The target was a NifU C-terminal domain-containing protein from Veillonellaceae: MPTLTQLESLFNKKIRPSLQSHGGNVEIISYENNHLHIRLTGQCSGCPSALITTEELITQTVQEHFPEIKRVQLAFGVSASLIETAKQMLQKSKGAKHS

The starting design was an 85-residue helical minibinder: SLFMIRELFREIREFLKRKKKEEPEYAEKIEKIIKFLNMVEREAKTKEKVVDGIKAVMNLMIFDLGISLREMYPLVELLFEVANN

Modelled complex:
Amino acid sequence: MPTLTQLESLFNKKIRPSLQSHGGNVEIISYENNHLHIRLTGQCSGCPSALITTEELITQTVQEHFPEIKRVQLAFGVSASLIETAKQMLQKSKGAKHS
Amino acid sequence: SLFMIRELFREIREFLKRKKKEEPEYAEKIEKIIKFLNMVEREAKTKEKVVDGIKAVMNLMIFDLGISLREMYPLVELLFEVANN
């Protein structure tokens, strides 16, 4: 089972150089139960097929090195204020008894 | 365009309704995500806020429901059409 340090080393060696040559990068958001969540940052392709192709290429590279990783999923960058709003809405659904 | 924005909200809502039928153990999470989608639809006054809000909805679908970009590819296409036009 890879450590986060081993995953970051793989990303630095095999994934980030290609992304950085096009002005992009990648962050590891979480790694739990052999599921890896990532986010592309910086300059990215403007078409959805390139986004999915990048997710699949990263998945292939990761799984070639660490076959125990079951999924690699790409998520979007979103403003921090909207993330906080979403969290508040999901938590406050219990408080609407007087409506 | 306004038509494409309305179509984007409709398609995401339909996708979530189908997912609720397929995976009833996630029904409560899906209902909360639909409520958030409805808030974005009411509150987002610019294209940029619509796109940012839909990205937040899709992240909830990814993290809370385990849905991949490939599984929701038609929705991702529609988001990019809204974002680029």

Let's begin with the site. The target offered a helix bearing P48, L51, I52 and the acidic E55 and E56, and strands carrying H37, R71, Q73 and L74. From there, a loop through F76, V78 and S79 led to a largely hydrophobic helical face, from L82 to L90.

All the structures and binding effects here were computed, and none was measured. Each mutant was an edited copy of the best binder so far, which I'll call the reference.

## Mutant 1: I62K

I62K was predicted to be harmless, and the reference stayed. Isoleucine had rested against target Q73. Lysine formed a salt bridge with target E55 and hydrogen bonds with Q73 and L74, but binder K32 lost its hydrogen bond to target L90, perhaps offsetting the gain.

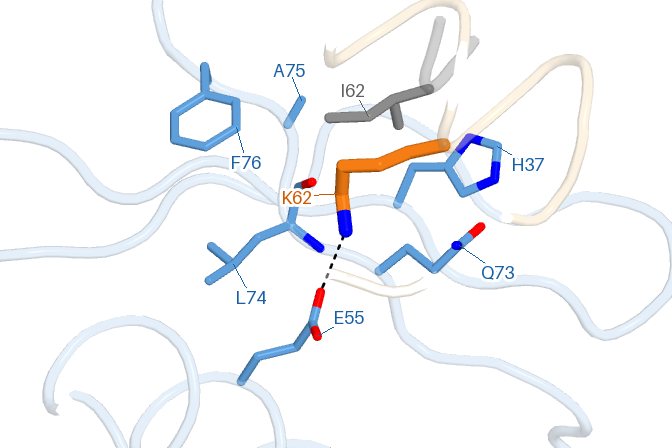
I62K near target E55, Q73 and L74, with the old side chain gray, the new one orange and target residues blue. Each close-up shows one of several predicted models, with close polar atoms joined by dashes; the discussion ignores those that don't recur across predictions.

## Mutant 2: I62N

With I62N, computed binding held level. Asparagine kept the contact with target Q73 and added hydrogen bonds there and to the L74 backbone. Those bonds may only have repaid the cost of shedding water, and the edit was not kept.

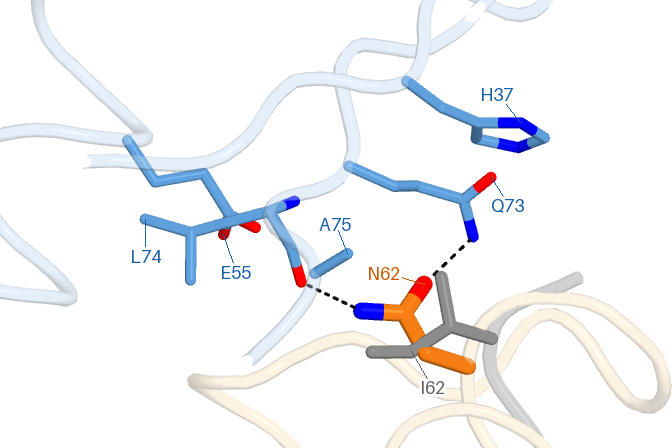
I62N beside target Q73 and L74.

## Mutant 3: V76L

V76L was predicted to stabilize the complex and became the reference. On the binder's fourth helix, valine had touched only target P48. Leucine, one carbon larger, also reached target F76, probably filling hydrophobic space between the two.

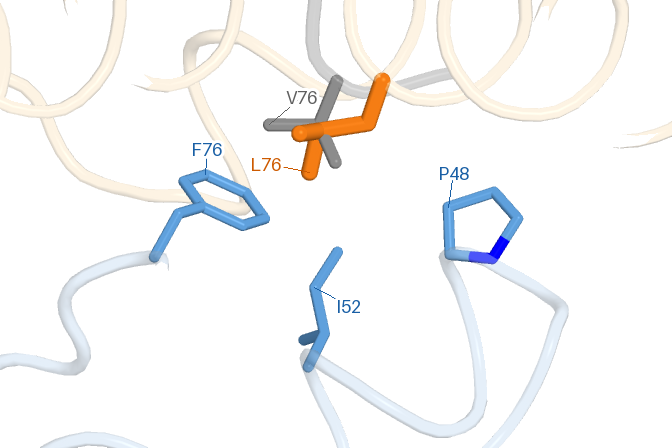
V76L with target P48, I52 and F76.

## Mutant 4: I62Y

I62Y was predicted to be severely damaging. Isoleucine had sat against target Q73, but the mutant could not be placed reliably, leaving no new contacts to interpret. Since lysine and asparagine had fitted, the rigid ring may have been too bulky.

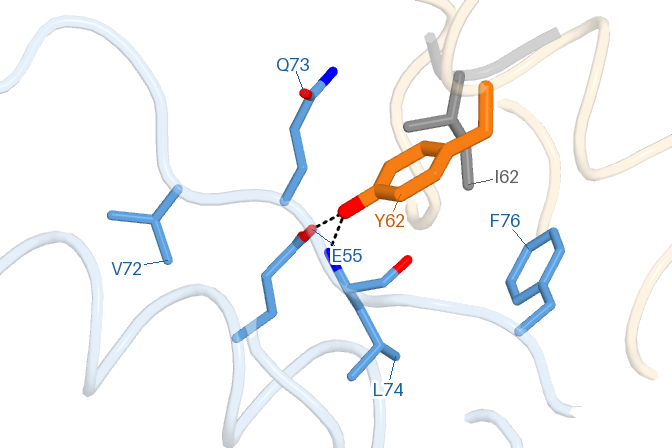
I62Y near target E55, Q73 and L74.

## Mutant 5: F36Y+L69P+N84R

Computed binding went down with F36Y+L69P+N84R. Tyrosine kept target A86 but lost T85 and M89. Leucine had touched target L51, I52, E55, L74 and F76, whereas proline retained only E55. Arginine gave up asparagine's hydrogen bond to the target G46 backbone. Any of these losses could have mattered.

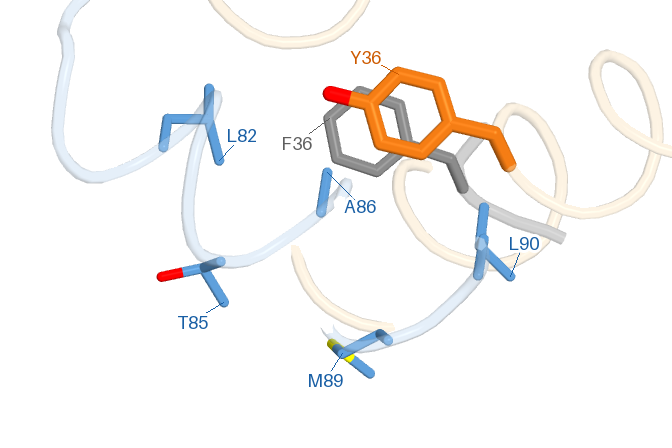
F36Y facing target T85, A86 and M89.

## Mutant 6: E28Y

E28Y was predicted to be tolerated, without displacing the reference. Glutamate, on the second helix, had no lasting target contact, and tyrosine only grazed target K94. The position seemed too peripheral to matter much.

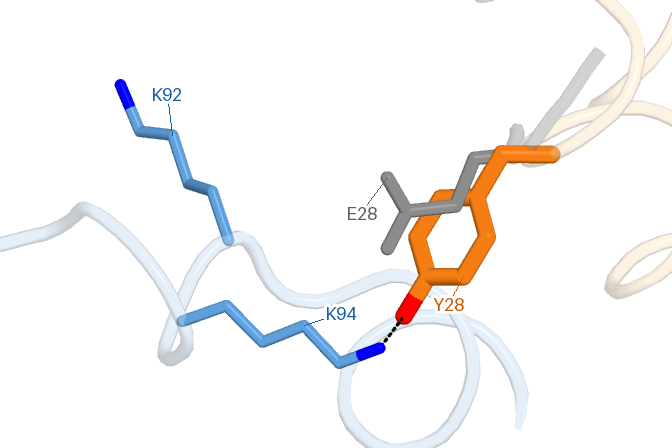
E28Y near target K92 and K94.

## Mutant 7: L69Y

L69Y made the design less likely to bind, by the model. Tyrosine gained a hydrogen bond to the target L74 backbone but lost leucine's contacts with target L51 and I52. Proline had lost those too, suggesting that this fourth-helix position needed to fit snugly against the target helix.

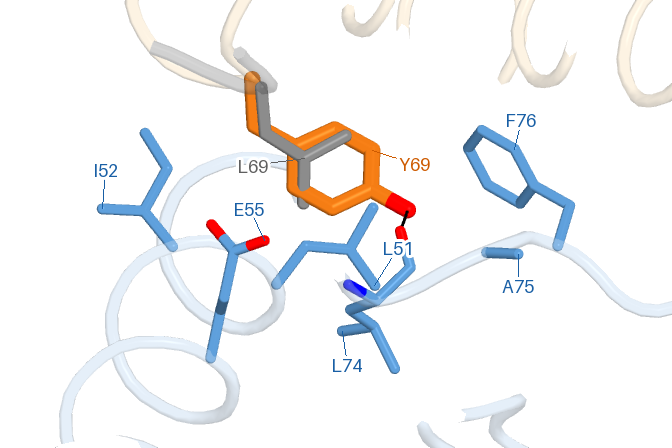
L69Y among target L51, I52, E55 and L74.

## Mutant 8: F36I

F36I was predicted to be harmful. From the second helix, phenylalanine had covered target T85, A86 and M89, while isoleucine reached only L90. Binder D52 also lost its hydrogen bonds to target S79. A broad, wholly nonpolar ring apparently suited this face.

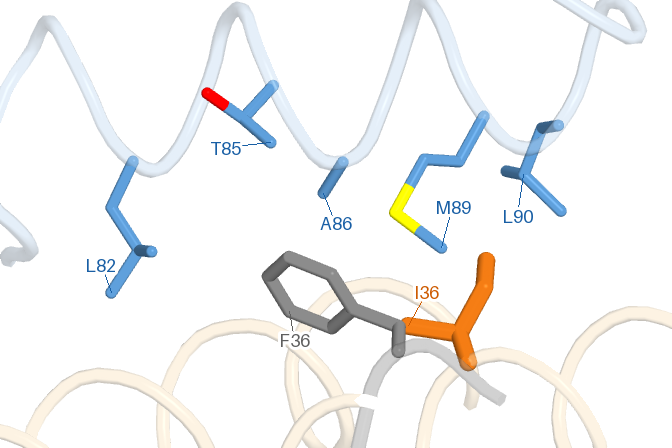
F36I facing target T85, A86, M89 and L90.

## Mutant 9: K55Y

Computed binding barely moved with K55Y, so lysine stayed. Both side chains lay against target F76 from the third helix, and binder A56 gained a contact with target L82. Lysine's hydrocarbon stem presumably served as well as a ring.

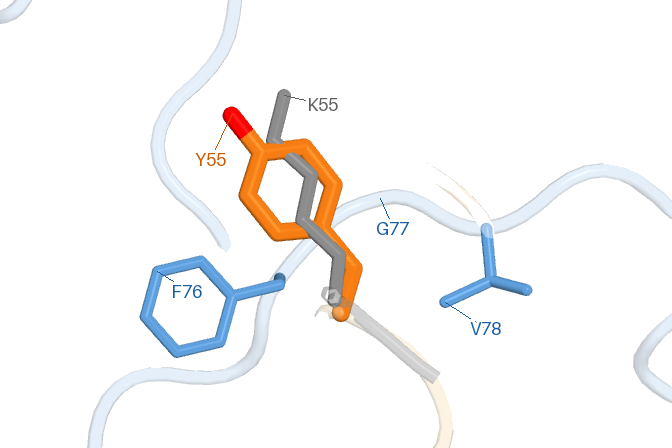
K55Y beside target F76, G77 and V78.

## Mutant 10: K32I

K32I was predicted to be harmless, and was not carried forward. On the second helix, lysine had touched target L90, and isoleucine added M89 and S93. The contacts did not explain why this brought no gain.

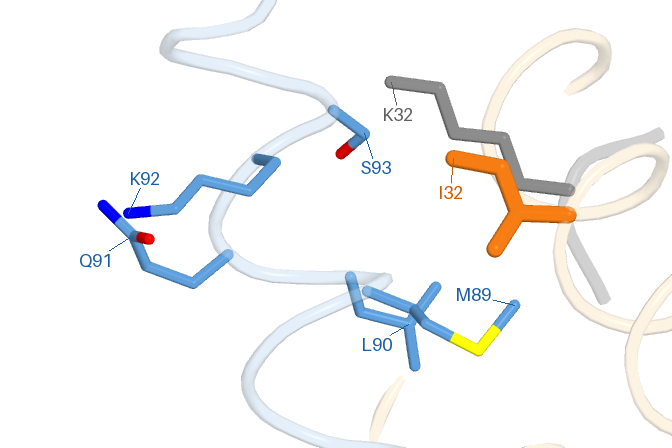
K32I with target M89, L90 and S93.

## Mutant 11: D52E

D52E left the design about as likely to bind, by the model, and the reference stood. The longer third-helix side chain kept the hydrogen bond to the target S79 backbone, lost the one to its hydroxyl, and reached V78. It looked like an even trade.

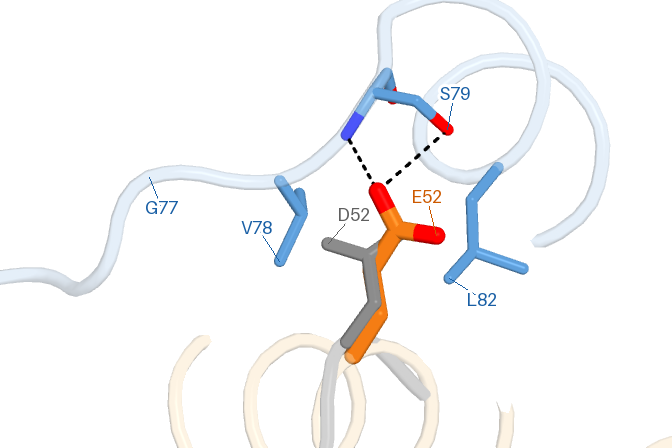
D52E beside target V78, S79 and L82.

## Mutant 12: E28D+I62K+D64N

Computed binding went up with E28D+I62K+D64N, and all three edits entered the reference. Lysine exchanged isoleucine's contacts with target Q73 for a salt bridge to E55 and packing against L74. Binder position 28 stayed out of contact, and 64 still only brushed target L90.

It is tempting to credit the salt bridge, but recall that I62K alone had been neutral in the starting design. Removing the negative charge at 64 may have contributed, though no mutant isolated it.

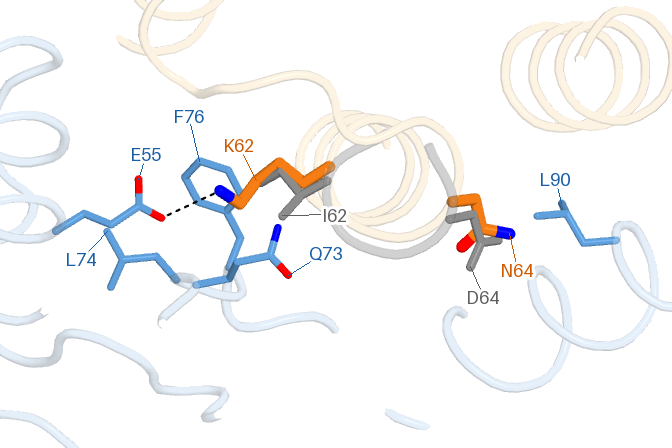
I62K+D64N with target E55, Q73, L74 and L90.

## Mutant 13: Y73Q

Y73Q was predicted to be advantageous and was kept. On the fourth helix, tyrosine had touched target P48, S49 and I52, while glutamine retained only I52. Elsewhere, hydrogen bonds appeared from binder K62 to target Q73 and between the binder G66 backbone and target R71. Perhaps the smaller side chain let the binder settle against the strands.

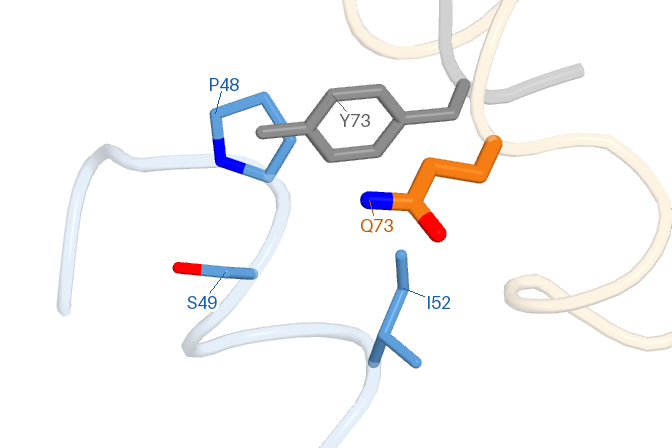
Y73Q near target P48, S49 and I52.

## Mutant 14: K32V+G66D+L76F

K32V+G66D+L76F was predicted to destabilize the complex greatly. Valine lost lysine's hydrogen bond to target L90. Aspartate swapped glycine's backbone hydrogen bond with target R71 for a salt bridge, and phenylalanine touched target L51 in place of I52. Binder K62 also lost contacts with target Q73. A strained loop at 66 or crowding at 76 was plausible, but the causes could not be separated.

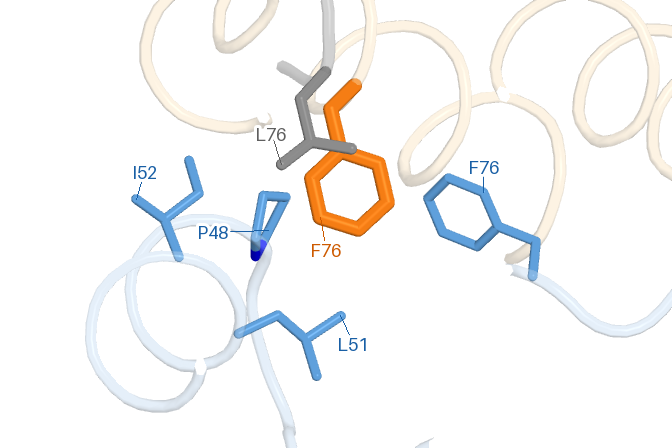
L76F among target P48, L51, I52 and F76.

## Mutant 15: S68T+Q73F+E77I

With S68T+Q73F+E77I, computed binding went down sharply. Threonine lost the loop serine's faint contacts, phenylalanine added target P48 to I52, and isoleucine touched P48 as glutamate had. Binder K32 and K62 each lost a hydrogen bond. Restoring a ring at 73 may have undone glutamine's benefit, though the other edits could share the blame.

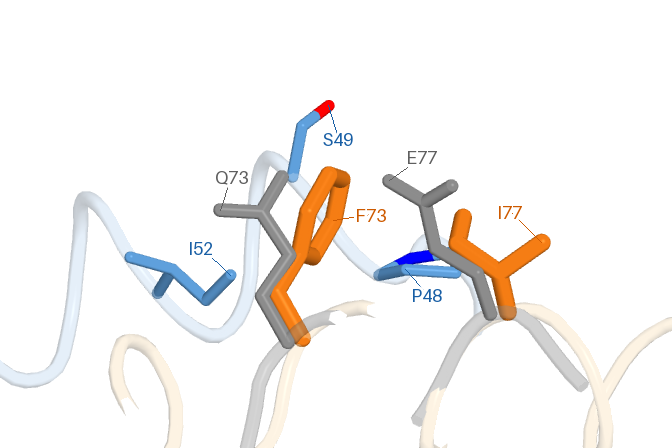
Q73F+E77I beside target P48, S49 and I52.

## Mutant 16: M58Y+N59I+F63Q

M58Y+N59I+F63Q, all on the third helix, left the design far less likely to bind, by the model. Tyrosine lost methionine's contact with target F76, and isoleucine could not replace asparagine's hydrogen bond to that residue's backbone. Binder position 63 shifted from target H37 to Q73. A looser hold on target F76 was one possible cause.

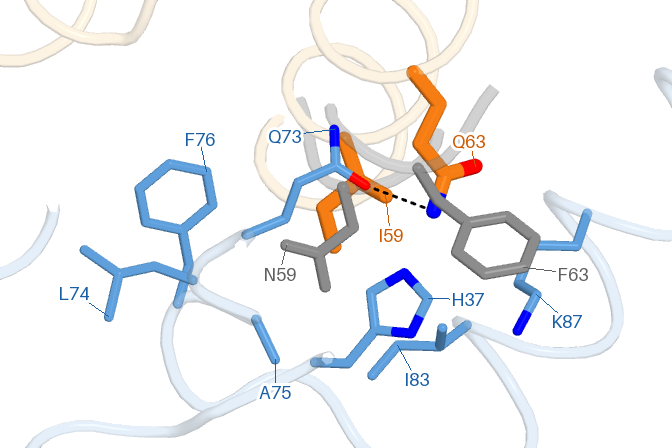
N59I+F63Q with target H37, Q73, F76 and I83.

## What this target wants

The best design was mutant 13, carrying E28D+I62K+D64N+Y73Q+V76L, and it was predicted to bind far better than the start: SLFMIRELFREIREFLKRKKKEEPEYADKIEKIIKFLNMVEREAKTKEKVVDGIKAVMNLMKFNLGISLREMQPLLELLFEVANN

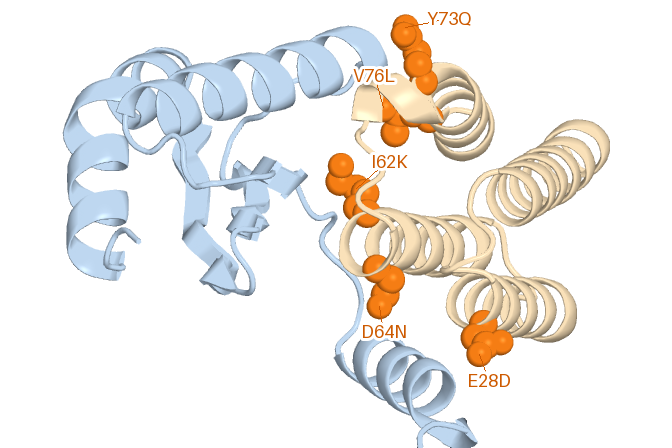
The final complex, with the target pale blue, the binder pale orange and side chains that differ from the start as orange spheres.

So what should you take away? The predictions favored well-fitted hydrophobic side chains on the binder: F36 against the target helix around A86, L69 against target L51 and I52, and L76 between target P48 and F76. Binder M58, F63 and F80 added packing, though none was tested alone.

Among polar binder residues, they favored glutamine over tyrosine at 73, and K62 facing target E55 when accompanied by D28 and N64. The favored design also kept hydrogen bonds from binder D52, N59 and G66 to target S79, F76 and R71, respectively. Binder positions 28, 32, 52 and 55 tolerated the single edits tried.

The predictions argued against tyrosine at 62 or 69 and isoleucine at 36. More tentatively, since these edits came in groups, they disfavored proline at 69, phenylalanine at 73 or 76, and replacing G66 or the binder's M58 and N59 beside target F76.